# Side-chain changes in an antibody Fv modelled against bacterial thioredoxin

Target, bacterial thioredoxin (residues unprefixed): MKKLTFILAALWGAIPALAADSAALPRFINLGAGKCIPCKQMTPVRQAIQTEYAGQVEVVFIDVWENRGAGKQYGIRLIPTQIITDASGRELYRHEGYWPKEAVVAKMKELGLELKSPAEAAEAKDKA

Starting Fv (heavy chain H: and light chain L:, each numbered sequentially): VH: EVQLLESGGGLVQPGGSLRLSCAASGFTLGNYFMNWVRQAPGKGLEWVSSISKDGGGIYYADSVKGRFTISRDNSKNTLYLQMNSLRAEDTAVYYCAGSRSKTNTDVWGQGTTVTVSS VL: DIQMTQSPSSLSASVGDRVTITCRSSQRISYLLNWYQQKPGKAPKLLIFVADDLYSGVPSRFRGSGSETDFTLTISGLQPEDSATYYCQQTMDFPWTFGGGTKVEIK

All structures and all shifts in binding were computed, and none was checked by experiment.

## H:Lys53 to Tyr, H:Arg100 to Asp, L:Trp96 to Phe

H:Lys53 (CDR-H2) lay against Tyr93 and His95 and hydrogen-bonded to the Arg94 backbone. H:Arg100 (CDR-H3) grazed Arg77, and L:Trp96 (CDR-L3) contacted Leu78. Predicted binding was essentially unchanged, and the starting design remained the current lead. The tyrosine met His95 and bonded to Glu96, perhaps offsetting the lysine's lost contacts, while the other two positions kept their partners.

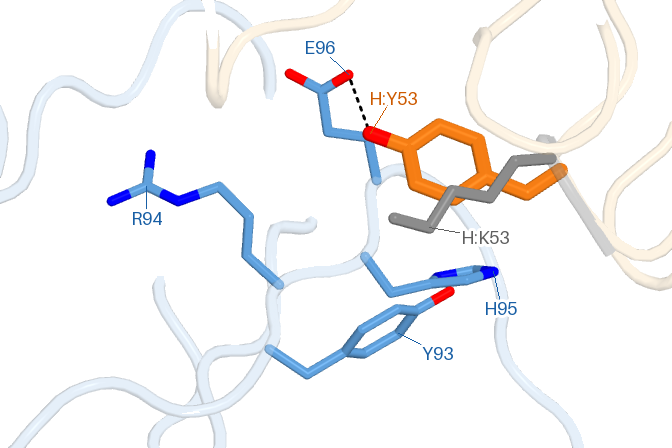
H:Lys53 to Tyr beside Tyr93, Arg94, His95 and Glu96, with the old side chain gray, the new one orange and target residues blue. Here and below, any dashes link polar atoms that lie close in one sampled model; the text follows the consensus of the predictions, so the two can differ.

## H:Phe33 to Gly, H:Asp54 to Tyr, L:Phe49 to Trp

H:Phe33 (CDR-H1) covered Leu78 and Glu96, H:Asp54 (CDR-H2) hydrogen-bonded to His95, and framework residue L:Phe49 rested on Arg77. The candidate showed a large predicted loss and was dropped. It could not be placed reliably on the target, so lost ring packing and crowding by larger side chains remained only possible explanations.

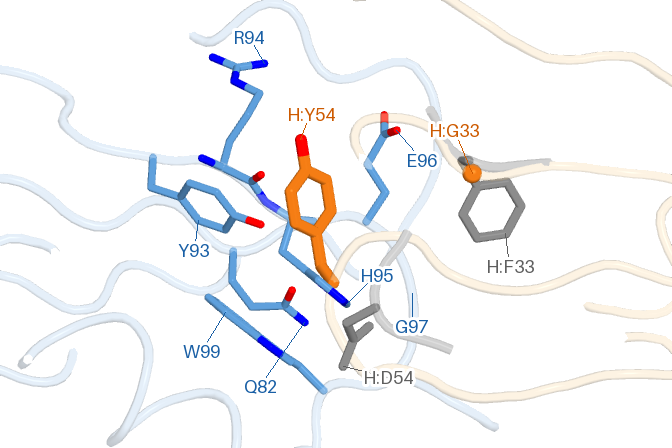
H:Asp54 to Tyr and H:Phe33 to Gly near Tyr93, His95 and Glu96, overlaid on the current lead's pose.

## H:Ser99 to Met, H:Asn104 to Asp, L:Leu32 to Phe

In CDR-H3, H:Ser99 brushed Arg77 and Glu96, and H:Asn104 brushed Arg77. L:Leu32 (CDR-L1) contacted Ile79. Predicted binding improved, and this candidate became the current lead. The phenylalanine spanned Val64 and Ile76 through Ile79, the methionine reached Arg77 and Leu78, and the aspartate made no stable contact. Fuller coverage of this largely hydrophobic patch probably outweighed a lost backbone hydrogen bond between H:Gly57 and Tyr98.

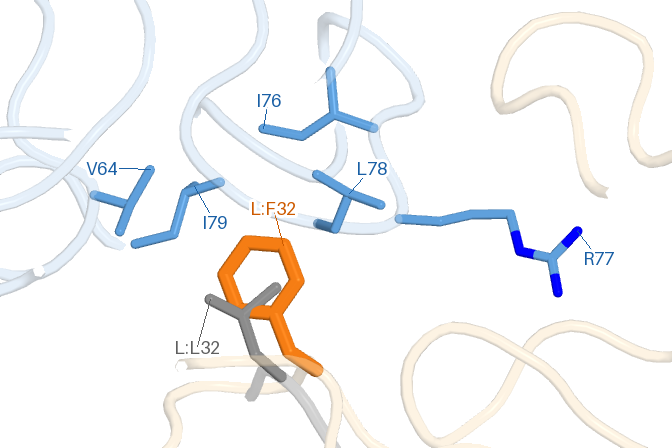
L:Leu32 to Phe with Val64, Ile76, Arg77, Leu78 and Ile79.

## H:Phe33 to Ile, H:Gly57 to Arg, L:Tyr31 to Arg

H:Phe33 lay on Leu78 and Glu96, and H:Gly57 (CDR-H2) grazed Tyr98. L:Tyr31 (CDR-L1) contacted Gly71 and Lys72 and hydrogen-bonded to their backbone. The set was predicted to be highly damaging and was discarded. No dependable pose emerged, although an arginine near Arg68 and Lys72 might have been repelled.

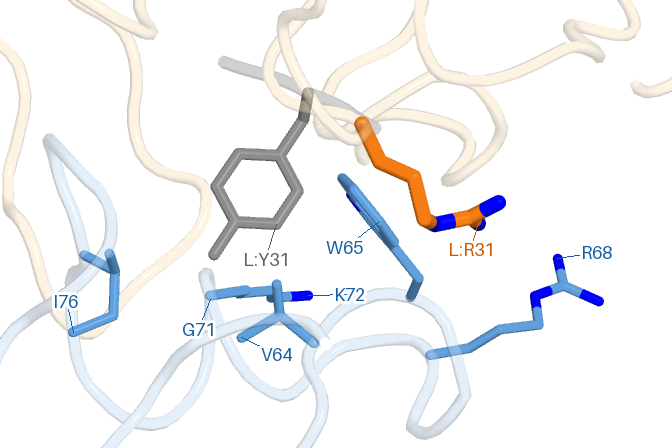
L:Tyr31 to Arg near Arg68, Gly71 and Lys72.

## H:Phe33 to Leu, H:Gly56 to Asp, L:Thr91 to Ser

H:Phe33 contacted Leu78 and Glu96, H:Gly56 (CDR-H2) skimmed Tyr98 and Pro100, and L:Thr91 (CDR-L3) hydrogen-bonded to the Arg77 backbone. The changes were predicted to be tolerated but were not adopted. The serine lost that bond, and packing around Leu78 thinned. Compensation may have come from the aspartate meeting Pro100 and from new hydrogen bonds, including H:Asp54 to Trp99.

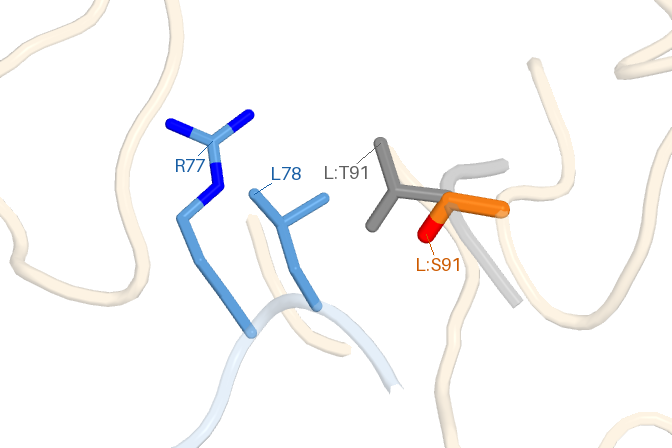
L:Thr91 to Ser beside Arg77 and Leu78.

## H:Gly57 to Leu, L:Met92 to Leu

H:Gly57 was in marginal contact with Tyr98, while L:Met92 (CDR-L3) lay against Trp65 and Ile79. Predicted binding was sharply reduced, and the current lead stood. The modelled pose was too uncertain to interpret, but branched leucine may have fitted poorly in place of tiny glycine or flexible methionine.

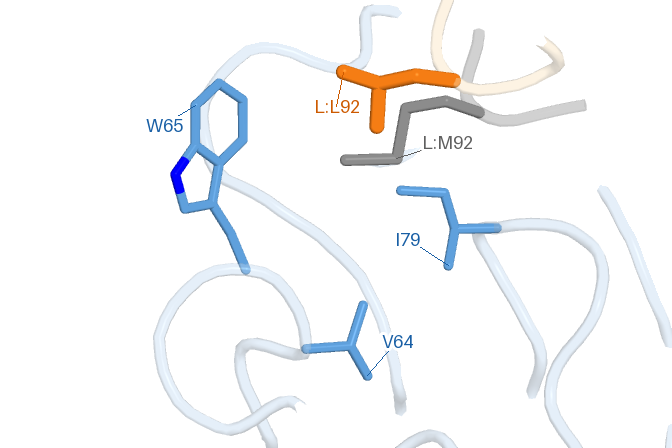
L:Met92 to Leu near Val64, Trp65 and Ile79.

## H:Gly56 to Phe, H:Gly57 to Ala

Both CDR-H2 glycines grazed Tyr98, and H:Gly56 also grazed Pro100. The pair produced a predicted gain and was carried into the current lead. The phenylalanine settled on Pro100 and Ala103, and the alanine on Gly97 and Tyr98. Together they probably buried surface that the glycines had left uncovered, with the aromatic ring well suited to proline.

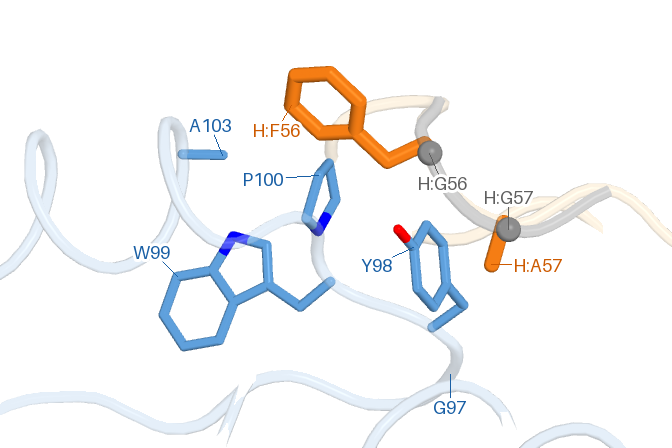
H:Gly56 to Phe and H:Gly57 to Ala with Gly97, Tyr98, Pro100 and Ala103.

## H:Lys53 to Tyr, L:Tyr55 to His

H:Lys53 contacted Tyr93 and bonded to the Arg94 backbone, whereas L:Tyr55 (CDR-L2) had no stable partner. A large predicted loss followed, and neither change was kept. The tyrosine again engaged His95 and Glu96, and the histidine made no lasting contact. Since the same tyrosine had been tolerated in the first candidate, the contacts did not explain this result.

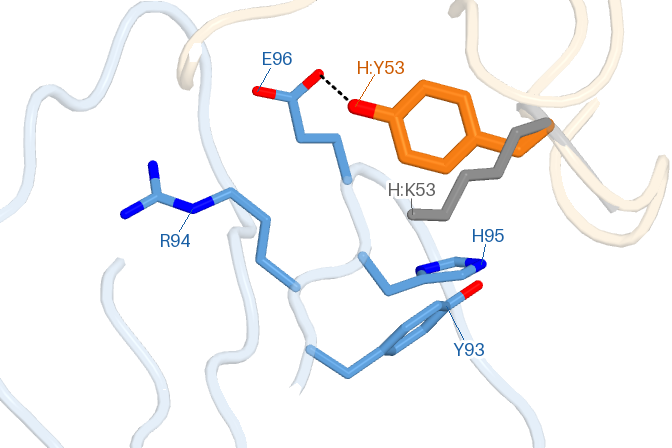
H:Lys53 to Tyr beside Tyr93, Arg94, His95 and Glu96.

## L:Tyr31 to Val, L:Phe32 to Ile, L:Met92 to Ser

L:Tyr31 rested on Arg68 and Gly71, L:Phe32 on Val64 and Ile76 through Ile79, and L:Met92 on Trp65 and Ile79. This combination was predicted to be very harmful and was rejected. No reliable pose was found; shrinking all three side chains plausibly removed too much packing.

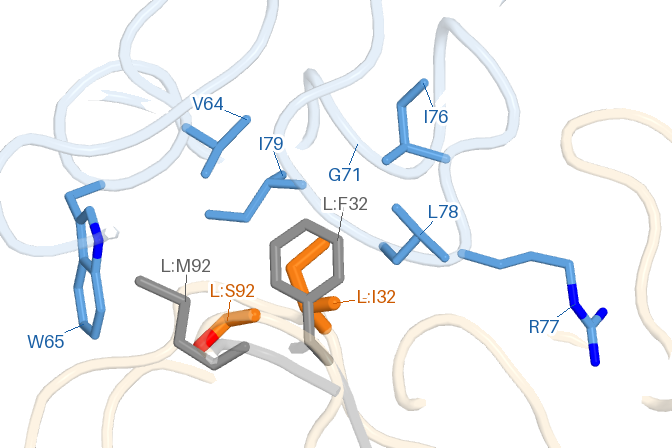
L:Phe32 to Ile and L:Met92 to Ser near Val64, Trp65, Ile76 and Ile79.

## L:Arg28 to Lys, L:Tyr31 to Arg, L:Asp93 to Gln

L:Arg28 (CDR-L1) lay on Trp65, L:Tyr31 contacted Arg68 and Gly71, and L:Asp93 (CDR-L3) skimmed Lys35 through Pro38. Predicted binding was greatly reduced, leaving the current lead in place. The pose was unresolved, as in both earlier candidates lacking L:Tyr31. That pattern suggested a role for its ring, although it was never replaced alone.

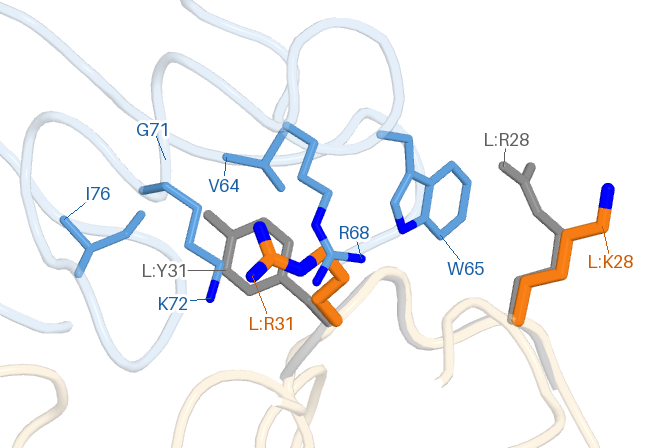
L:Tyr31 to Arg and L:Arg28 to Lys near Trp65, Arg68 and Gly71, overlaid on the current lead's pose.

## L:Met92 to Glu, L:Asp93 to Asn

L:Met92 contacted Trp65 and Ile79, and L:Asp93 lightly touched Lys35 through Pro38. The pair gave a predicted loss and was set aside. Both replacements kept the same partners, and H:Ser101 gained a backbone hydrogen bond to Glu96. Placing a carboxylate against two hydrophobic side chains may have carried a desolvation cost.

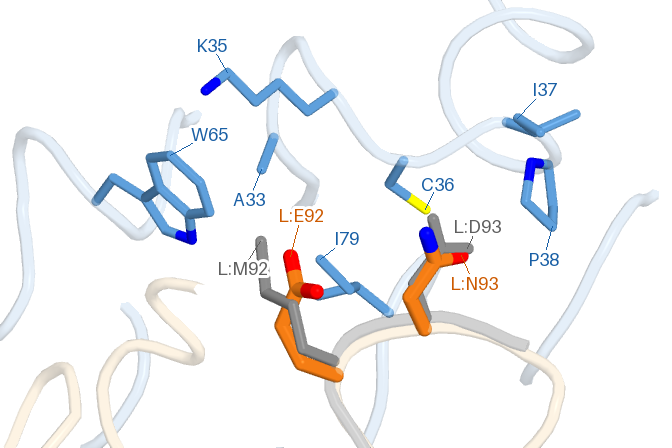
L:Met92 to Glu and L:Asp93 to Asn with Lys35, Cys36, Trp65 and Ile79.

## H:Phe33 to Trp, H:Met99 to Tyr, H:Thr105 to Glu

H:Phe33 covered Leu78 and Glu96, H:Met99 covered Arg77 and Leu78, and H:Thr105 (CDR-H3) grazed Arg77. The changes were predicted to be harmless, and the current lead was retained. Both new rings preserved the packing, with tryptophan adding Gly97, while the glutamate had no steady partner. Hydrogen bonds gained and lost elsewhere may have balanced out.

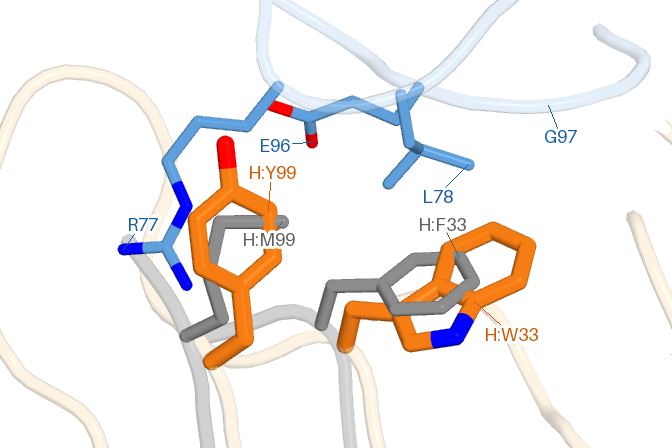
H:Phe33 to Trp and H:Met99 to Tyr with Arg77, Leu78, Glu96 and Gly97.

## H:Phe33 to Met, H:Lys53 to Asn, H:Asp104 to Lys

H:Phe33 contacted Leu78 and Glu96, H:Lys53 engaged Tyr93 and the Arg94 backbone, and H:Asp104 brushed Gly75 and Arg77. Predicted binding was about unchanged, so the changes were not kept. The new methionine held Leu78, although H:Met99 lost it, and the asparagine hydrogen-bonded to Tyr93. The new lysine made no stable contact, which may explain why charge reversal was tolerated.

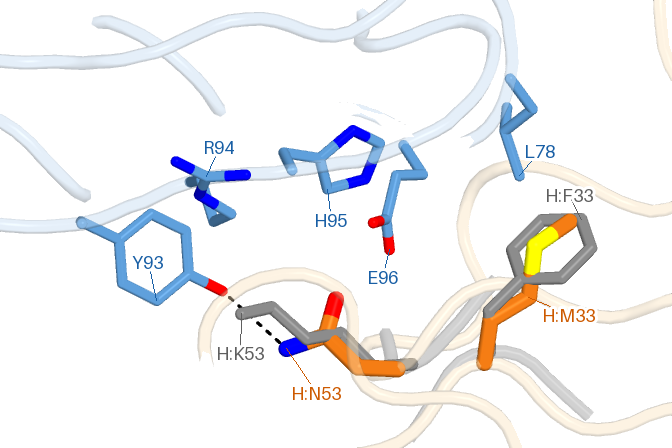
H:Lys53 to Asn and H:Phe33 to Met with Leu78, Tyr93, Arg94 and Glu96.

## H:Ser52 to Leu, H:Asp54 to Tyr, L:Val50 to Leu

H:Ser52 (CDR-H2) grazed His95 and Glu96, and H:Asp54 hydrogen-bonded to His95 and Trp99. L:Val50 (CDR-L2) contacted Lys72 and Arg77. The candidate was predicted to be strongly damaging and was dropped. H:Leu52 reached Gly97 and Tyr98, and L:Leu50 exchanged Lys72 packing for Ile76. The tyrosine bonded to Tyr93 in place of the aspartate's partners. H:Lys53 lost its Tyr93 and Arg94 contacts, suggesting that added bulk displaced CDR-H2.

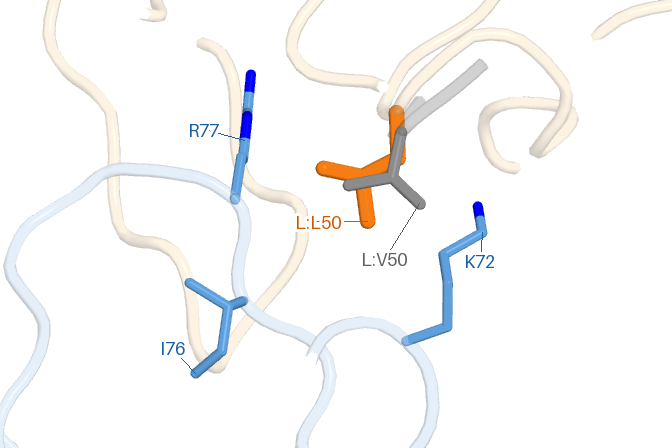
L:Val50 to Leu beside Lys72, Ile76 and Arg77.

## H:Asp54 to Tyr, H:Ser101 to His, L:Met92 to Tyr

H:Asp54 bonded to His95 and Trp99, H:Ser101 (CDR-H3) bonded to Arg94 and Glu96, and L:Met92 lay on Trp65 and Ile79. The result was a large predicted loss, and the current lead stayed. H:Tyr54 bonded to Tyr93 and Lys107, the histidine merely rested on Arg94, and L:Tyr92 added a bond to Trp65. These contacts apparently could not replace the hydrogen bonds of the two small polar residues.

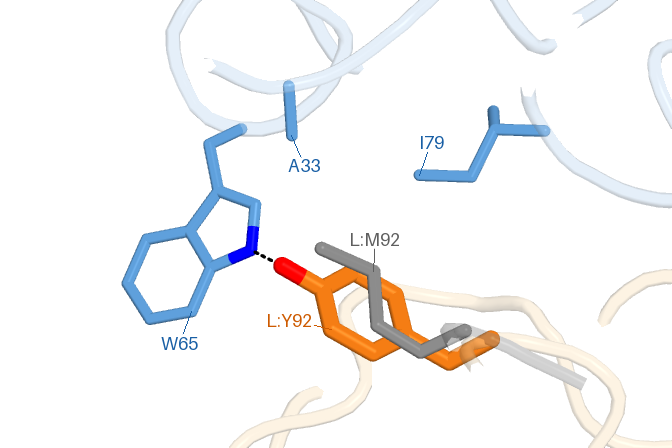
L:Met92 to Tyr near Ala33, Trp65 and Ile79.

## H:Phe56 to Tyr, L:Arg28 to Leu

H:Phe56 rested on Pro100 and Ala103, and L:Arg28 on Trp65. Both changes together were predicted to be tolerated, without displacing the current lead. Each replacement kept the same partners, suggesting that packing mattered more here than a hydroxyl or a charge.

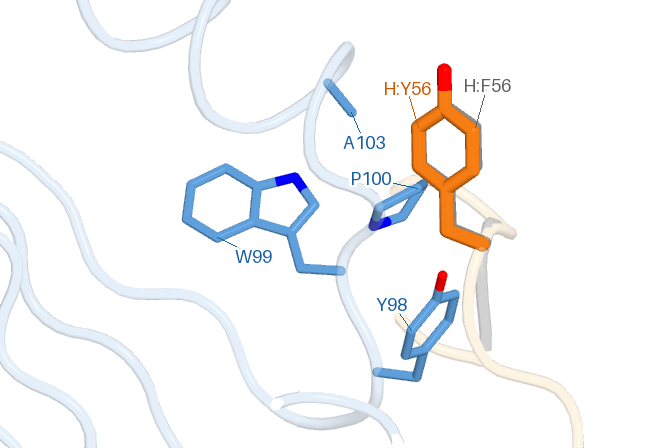
H:Phe56 to Tyr with Tyr98, Trp99, Pro100 and Ala103.

## Final design and target preferences

Best design overall: VH: EVQLLESGGGLVQPGGSLRLSCAASGFTLGNYFMNWVRQAPGKGLEWVSSISKDGFAIYYADSVKGRFTISRDNSKNTLYLQMNSLRAEDTAVYYCAGMRSKTDTDVWGQGTTVTVSS VL: DIQMTQSPSSLSASVGDRVTITCRSSQRISYFLNWYQQKPGKAPKLLIFVADDLYSGVPSRFRGSGSETDFTLTISGLQPEDSATYYCQQTMDFPWTFGGGTKVEIK

It carried H:Gly56 to Phe, H:Gly57 to Ala, H:Ser99 to Met, H:Asn104 to Asp and L:Leu32 to Phe. Its modelled interface was confident, and predicted binding was much improved over the start.

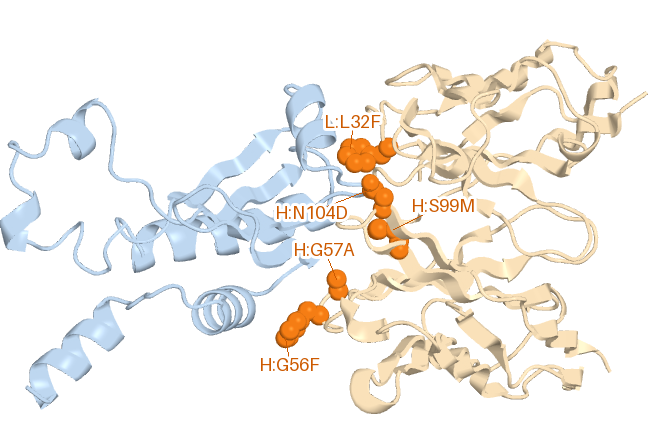
The final complex, with the target pale blue, the binder pale orange and side chains differing from the start as orange spheres.

The predictions favored broad nonpolar coverage of Val64 and Ile76 through Ile79, with an aromatic at L:32 and methionine or tyrosine at H:99. They also favored a ring at H:56 over Pro100 and a small neighbor at H:57. H:33 accepted phenylalanine, tryptophan, leucine or methionine.

Polar contacts in the best model came from small side chains, H:Asp54 at His95 and Trp99 and H:Ser101 at Arg94 and Glu96. Its salt bridges, never varied, joined H:Asp106 to Arg77, and L:Asp52 and L:Asp53 to Lys72.

Although no change was tested alone, the predictions argued for keeping L:Tyr31 beside Gly71 and L:Met92 against Trp65 and Ile79, and for avoiding bulky side chains at H:54 and H:57.